Target, a bacterial transcriptional regulator of the HxlR family: MKSKIDWEEAYAACEALTENEDSLTRDIVTGISEKWTLWTLAELAAEEAPLRFSRIMERVEGVSQKSLTKVLRQLERDGLITRKVFAEVPPRVEYATTDLALEMLELVHPLWKWAAANVAKFQAAQTSYDLRQKKN

Starting design, a 73-residue minibinder: MEFTEEQLDEISDLAAYLYNEAEDKGDWVSVKLSKEFLELFMAYVKQKGFDTEEGLEIYFDIKNNKVYAKVDD

Predicted structure:
Amino acid sequence: MKSKIDWEEAYAACEALTENEDSLTRDIVTGISEKWTLWTLAELAAEEAPLRFSRIMERVEGVSQKSLTKVLRQLERDGLITRKVFAEVPPRVEYATTDLALEMLELVHPLWKWAAANVAKFQAAQTSYDLRQKKN
Amino acid sequence: MEFTEEQLDEISDLAAYLYNEAEDKGDWVSVKLSKEFLELFMAYVKQKGFDTEEGLEIYFDIKNNKVYAKVDD
Repeated sequence: MKSKIDWEEAYAACEALTENEDSLTRDIVTGISEKWTLWTLAELAAEEAPLRFSRIMERVEGVSQKSLTKVLRQLERDGLITRKVFAEVPPRVEYATTDLALEMLELVHPLWKWAAANVAKFQAAQTSYDLRQKKN
Repeated sequence: MEFTEEQLDEISDLAAYLYNEAEDKGDWVSVKLSKEFLELFMAYVKQKGFDTEEGLEIYFDIKNNKVYAKVDD
């Protein structure tokens, strides 16, 4: 199988980044794969309507309030969600994805599907490697 | 005591709000509540051990209908 990627163009694009831009690029890409982050973003996107914290926590089964709050703070900081506070008693807070988040999810979803479709290949490779390491 | 789904939603939302505000400030924050909701929140905290899971120190000012919160050290 031959790659259809233009490697010269891809390399040039990376070289065009400043050190700070490159660092942020890496942080964004790695951040989406952290525990809870992709799941939280996907649940918000799936509803297409703002969700209260409690609705998100219900959908992201097993997440603690503390962990979810930290994820939402990072997502807001990265411009992937919006947070709206309604001045009620008690205050009500709603979260929604941005267009940037939807663009990111369109790119991440195929990658996840590809990985899932190839689990057997990954398992076979890992087994083969592990057996070679234990050759007695 | 049993809590309705809406009550649990409101409690969850308040906890997240307090955590977010306290994290931003780096100190104690407070929110004024109705007497009825303050009593509900106090009952929830007592029954569920709120502070251990949420990472918040909580102080109830019953006379002024306020809850104070700070992120645990």

The target site combines basic residues (R52, R55, K66, R73, R83), polar ones (S54, Q65, T69) and nonpolar ones (F53, P90, P91, V93). The binder meets it mainly through its first helix. Every structure and outcome here is a computed view of the interface, not a laboratory measurement. Each mutant edits the binder, starting from the best design so far, and replaces that design only if predicted to be better.

On the first helix, binder S12 grazes target F53, S54 and M57, and D24 forms a salt bridge with target R73. Are S12→Y and D24→Y likely to make the binder stickier?

Result: No, likely less sticky. Y12 rests against target M57, but Y24 hardly reaches R73. The new packing may not repay the lost aspartate, even though binder E23 takes up a bridge to R73.

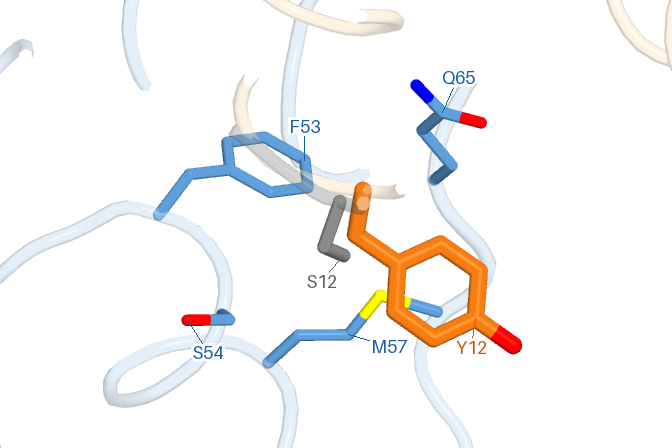
S12→Y beside target F53, S54, M57 and Q65, with the old side chain gray, the new one orange and target residues blue. Only one of the repeated predictions is pictured each time, with dashes for its possible hydrogen bonds; the text counts only contacts that most of the models share.

Binder Y17, midway along that helix, lies against target P91 and V93, while D24 pairs with target R73. Which way do Y17→W and D24→Q shift predicted affinity?

Result: Sharply downward. W17 keeps P91 but loses V93, and Q24 gives up the salt bridge. Both a poorer ring fit and the missing charge could contribute.

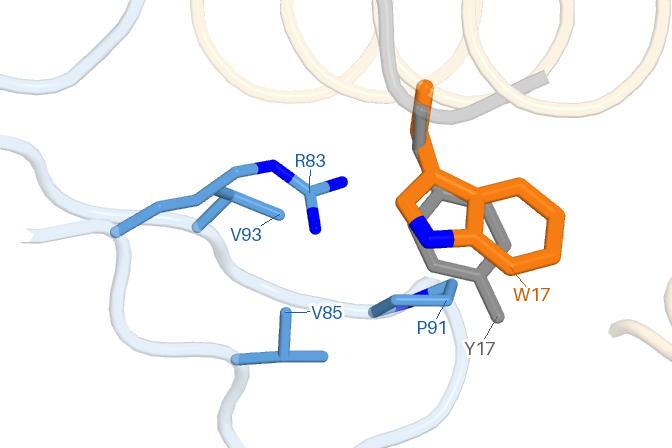
Y17→W beside target R83, V85, P91 and V93.

Binder E5, early in the helix, bridges to target R55 but sits near the like-charged target E58. In a binder loop, L33 touches target P90. Is predicted binding worse or better with E5→Q and L33→V?

Result: Better, and both edits carry forward. Q5 has no steady target contact, V33 still meets P90, and binder S12 gains a backbone hydrogen bond to target Q65. Relief of charge repulsion may outweigh the lost bridge, though the smaller loop residue could also matter.

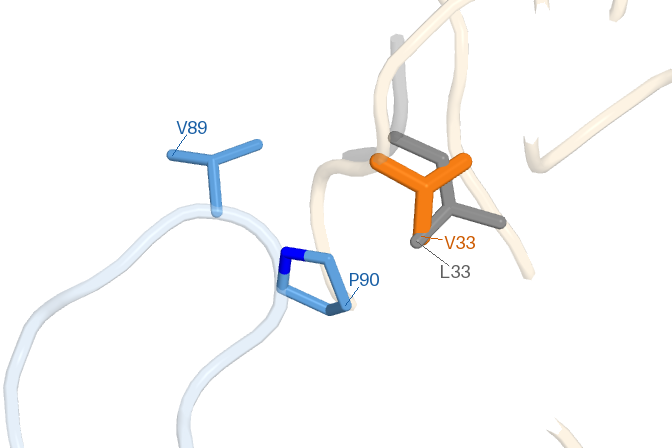
L33→V beside target V89 and P90.

Binder E6 forms a salt bridge with target R52, which E10, one turn along, only brushes. With E6→D and E10→Q, would the binder be expected to hold on more firmly?

Result: No, less firmly. D6 loses the bridge, and Q10 merely skims target R52 and P90. Aspartate keeps the charge but is probably too short to reach.

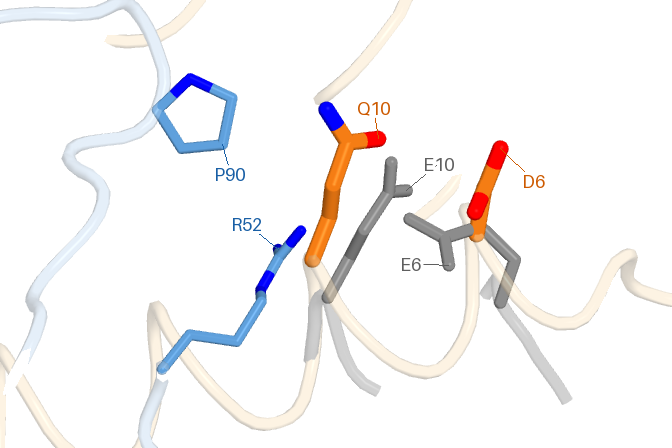
E6→D and E10→Q beside target R52 and P90.

Binder A16 sits against target F53, while E57, on the binder's second strand, has no steady target contact. Are A16→V and E57→D likely to make the binder stickier?

Result: No, likely much less sticky. V16 still meets F53, but binder S12 loses its bond to target Q65, and D13 its packing against target R52. The branched valine may nudge the helix out of place.

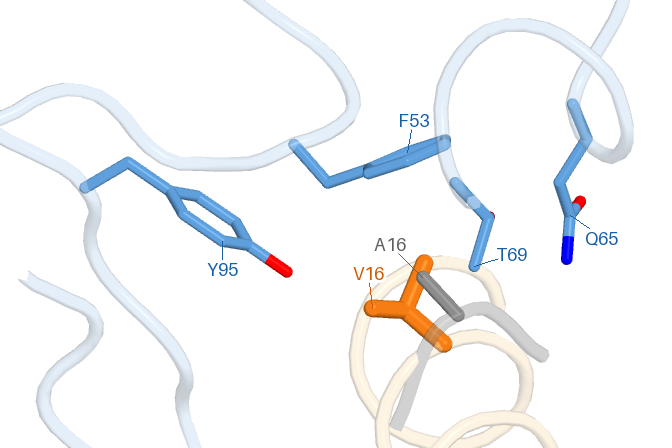
A16→V beside target F53, Q65, T69 and Y95.

Binder N65, on the third strand, makes no lasting target contact, whereas A16 faces target F53. Which way do A16→V and N65→G move predicted affinity?

Result: Steeply downward. V16 touches target F53 and Q65, and the same S12 and D13 contacts disappear. Similar changes with a different companion edit suggest that valine crowds this spot.

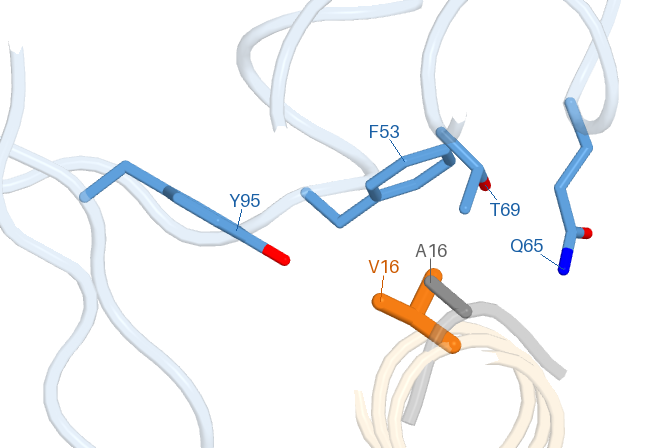
A16→V among target F53, Q65, T69 and Y95.

Binder E10 lightly touches target R52, and F50, in a binder loop, has no steady partner on the target. Is modelled binding worse or better with E10→Q and F50→L?

Result: Worse. Binder Q10, L14 and F37 all gain packing against target P90, so the contacts do not explain the drop. Losing charge near R52 or disturbing the binder's fold might.

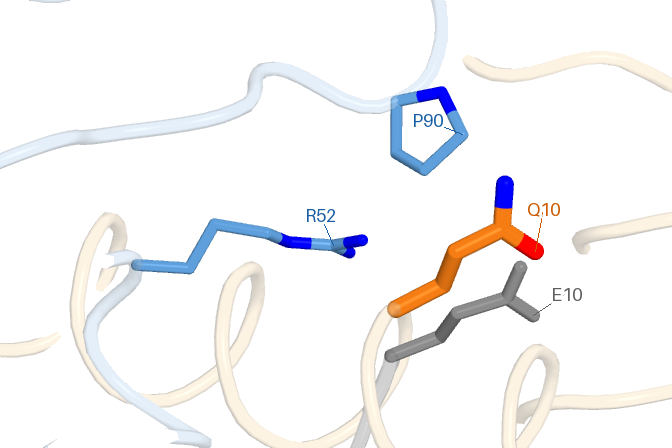
E10→Q beside target R52 and P90.

Binder E10 and L14, a helical turn apart, just reach target R52 and P90, respectively. Would E10→M and L14→E give a firmer predicted hold?

Result: No, a weaker one. M10 has no stable contact, and E14 lies against P90. A carboxylate is probably a poor partner for that nonpolar ring, and the acid near R52 is gone.

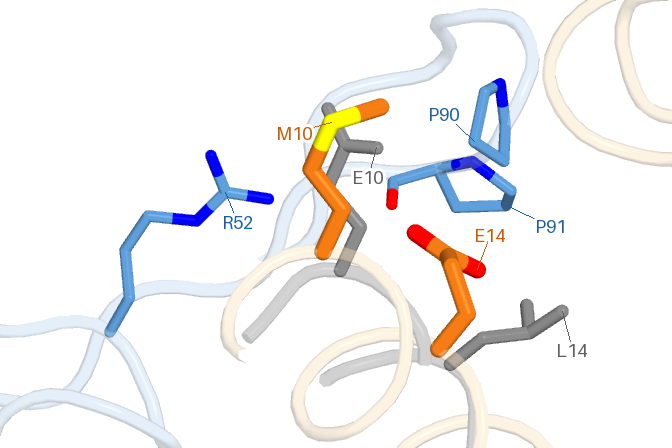
E10→M and L14→E beside target R52, P90 and P91.

Binder S12 makes a backbone hydrogen bond to target Q65, and V33 rests on target P90. Are S12→I and V33→Y likely to make the binder stickier?

Result: No, likely less sticky. I12 trades the hydrogen bond for packing against target F53 and S54, while Y33 stays on P90. As with tyrosine earlier, bulk at position 12 may be unhelpful.

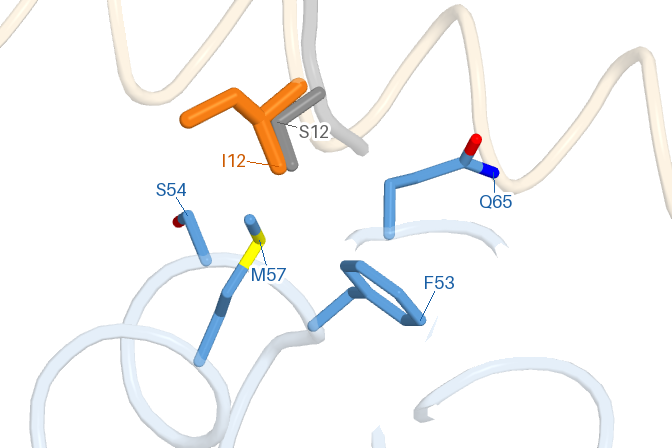
S12→I beside target F53, S54, M57 and Q65.

Late in the helix, binder Y19 leans on target T69, while N20 hydrogen-bonds to target R73 and touches R83. In which direction do Y19→F and N20→D shift affinity?

Result: Downward; affinity likely drops. F19 keeps T69, and D20 forms salt bridges with both arginines. The cost of stripping water from a carboxylate may offset those bridges, or the tyrosine hydroxyl may matter.

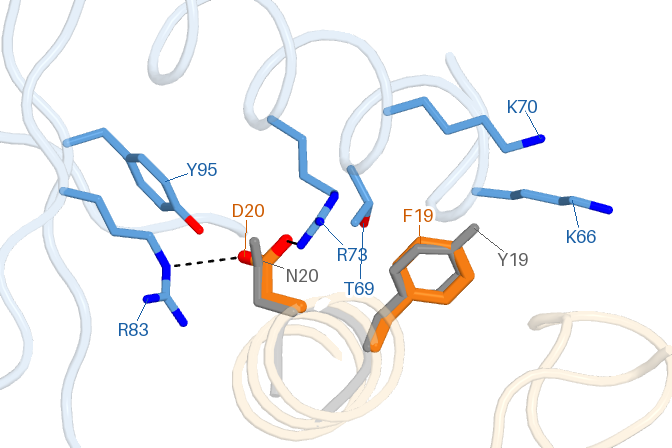
Y19→F and N20→D beside target K66, T69, R73 and R83.

Near opposite ends of the helix, binder E6 and D24 pair with target R52 and R73. Is predicted binding worse or better with E6→V and D24→S?

Result: Worse. Both bridges vanish, as does the bond from binder S12 to target Q65. Binder E23 again pairs with R73, apparently without making up for the lost acids.

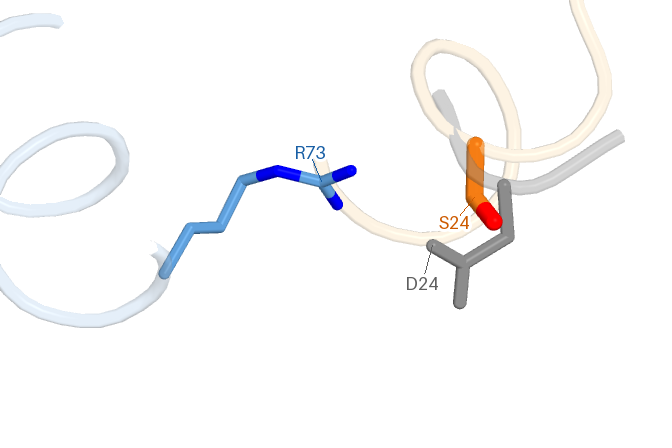
D24→S beside target R73.

In the binder's loops, E54 grazes target Q65 and K66, and I62 has no steady target contact. With E54→L and I62→E, would the binder be expected to hold on more firmly?

Result: Yes, more firmly, and both edits join the best design so far. L54 settles against Q65, while E62 stays off the interface. Leucine's added packing is a plausible reason, though neither edit is tested alone.

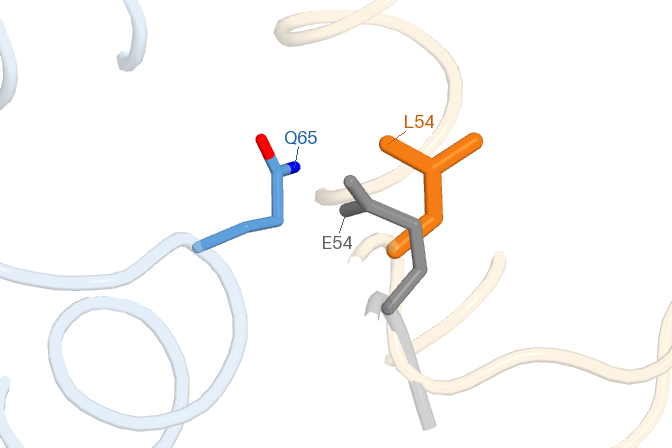
E54→L beside target Q65.

Binder D9 touches target S54 and bridges to R55, while Y17 covers target P91 and V93. Are D9→E and Y17→S likely to make the binder stickier?

Result: No, likely far less sticky. The binder cannot be placed on the target with confidence, so its new contacts are unknown. Removing the aromatic ring and lengthening the acid could each unsettle the helix.

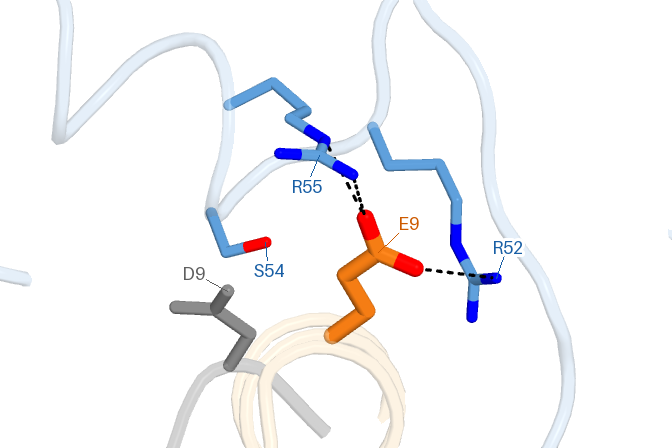
D9→E beside target R52, S54 and R55.

Binder E6 and D13 both form salt bridges with target R52, and D13 also hydrogen-bonds to the backbone and side chain of target S54. Which way do E6→L and D13→Y shift predicted affinity?

Result: Far downward. No reliable bound arrangement emerges. Neither replacement can pair with arginine as an acid does, which probably dismantles this polar network.

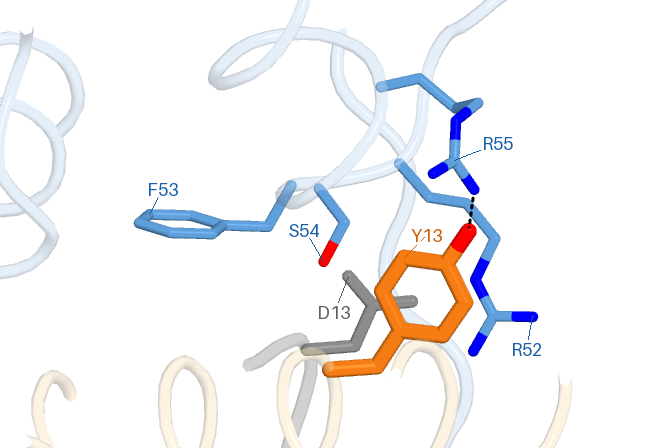
D13→Y beside target R52, F53, S54 and R55.

Binder N20 hydrogen-bonds to target R73 and lies against R83, while K32, on the binder's first strand, skims target V89 and P90. Is modelled binding worse or better with N20→D and K32→E?

Result: Worse. D20 bridges both arginines and bonds to target Y95, and E32 meets V89, but binder E6 loses its bridge to target R52. Again, extra salt bridges at position 20 seem no substitute for the neutral amide.

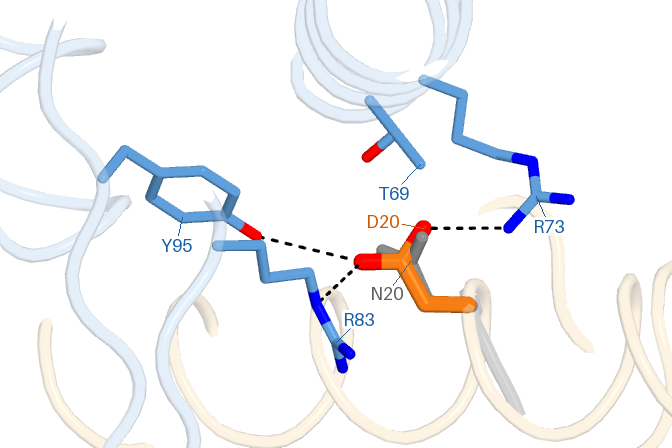
N20→D beside target T69, R73, R83 and Y95.

Binder A16 contacts target F53, and Y19 spans target K66 and T69. Would A16→V and Y19→I give a firmer predicted hold?

Result: No, a much weaker one. V16 touches target F53 and V93, I19 keeps only T69, and binder S12 loses its bonds to target Q65. Every mutant carrying V16 drops steeply, strengthening the case for crowding.

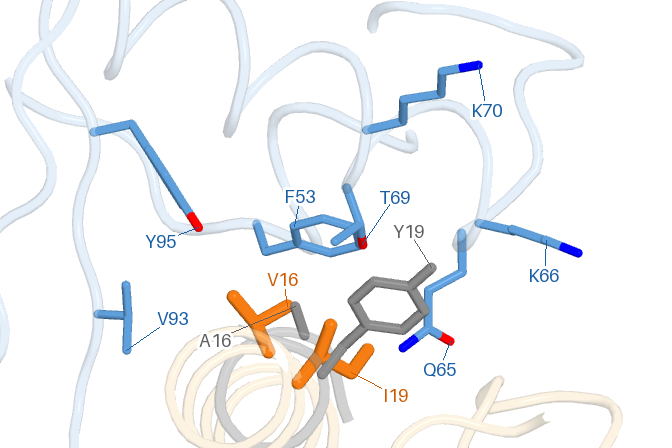
A16→V and Y19→I beside target F53, Q65, K66, T69 and V93.

Binder D13 engages target R52 and S54, while nearby A15 scarcely touches target Q65. Are D13→E and A15→N likely to make the binder stickier?

Result: No, likely less sticky. E13 keeps those partners and adds target F53, and N15 remains marginal. Binder E10 replaces E6 in bridging to R52, and S12 loses its bonds to Q65. The longer acid may gain local contacts by displacing its neighbours.

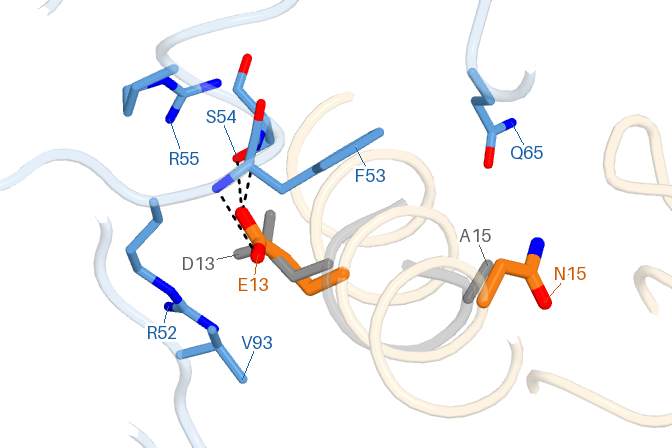
D13→E and A15→N beside target R52, F53, S54 and Q65.

Binder Y17 rests on target P91 and V93, and N20 sits against target R73 and R83. In which direction do Y17→D and N20→Y move predicted affinity?

Result: Sharply downward. D17 leaves the nonpolar patch for a salt bridge with R83, while Y20 lies across target T69, R73 and R83. Uncovering the patch probably costs more than these contacts return.

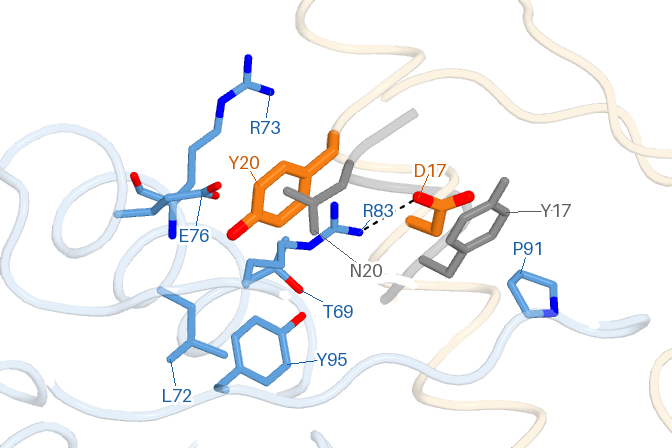
Y17→D and N20→Y beside target T69, R73, R83 and P91.

Binder D9 and D24 form salt bridges with target R55 and R73, respectively. With D9→Q and D24→Y, would the binder be expected to hold on more firmly?

Result: No, far less firmly. Q9 hydrogen-bonds to target R55 and E58, and Y24 only brushes R73. Binder E10, E21 and E23 gain salt bridges while E6 loses its own, suggesting that the placement of charge pairs matters more than their mere presence.

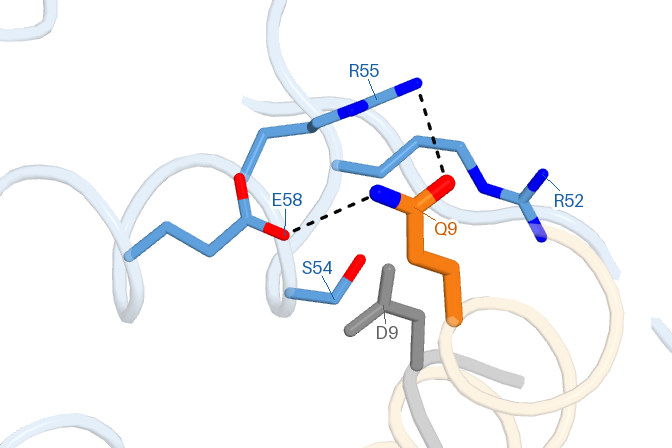
D9→Q beside target R52, S54, R55 and E58.

The overall best design carries E5→Q, L33→V, E54→L and I62→E. It is predicted to bind far better than the start, with a confidently modelled interface.

Final design: MEFTQEQLDEISDLAAYLYNEAEDKGDWVSVKVSKEFLELFMAYVKQKGFDTELGLEIYFDEKNNKVYAKVDD

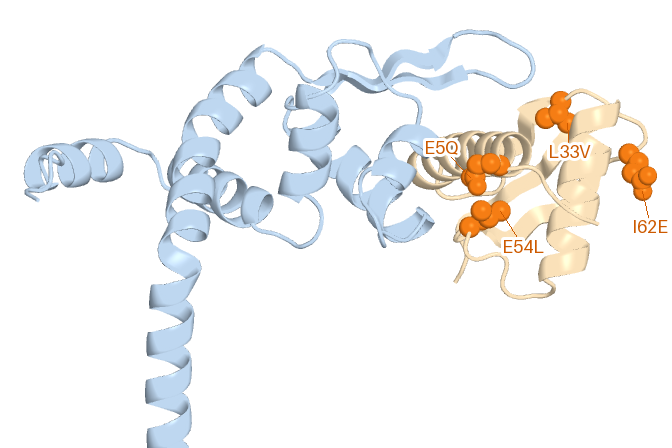
The whole final complex, with the target pale blue, the binder pale orange and side chains that differ from the start as orange spheres.

For this target, the predictions favor a helix with acids placed to meet particular arginines: binder E6 and D13 for target R52, D9 for R55, and D24 for R73. Reach appears to matter along with charge. Between these acids, they favor a small S12 bonding to target Q65, a compact A16 against target F53, tyrosine 17 over target P91 and V93, tyrosine 19 along target K66 and T69, and a neutral N20 at target R73 and R83. At the edges, the favored design has a neutral residue at position 5, valine 33 by target P90 and leucine 54 against target Q65.

Because the edits come in pairs, each single-position preference is an inference. Taken together, the predictions argue against enlarging binder positions 12 or 16, replacing Y17, adding negative charge at 20, or removing or resizing the acids that meet the target's arginines, even when doing so creates new contacts.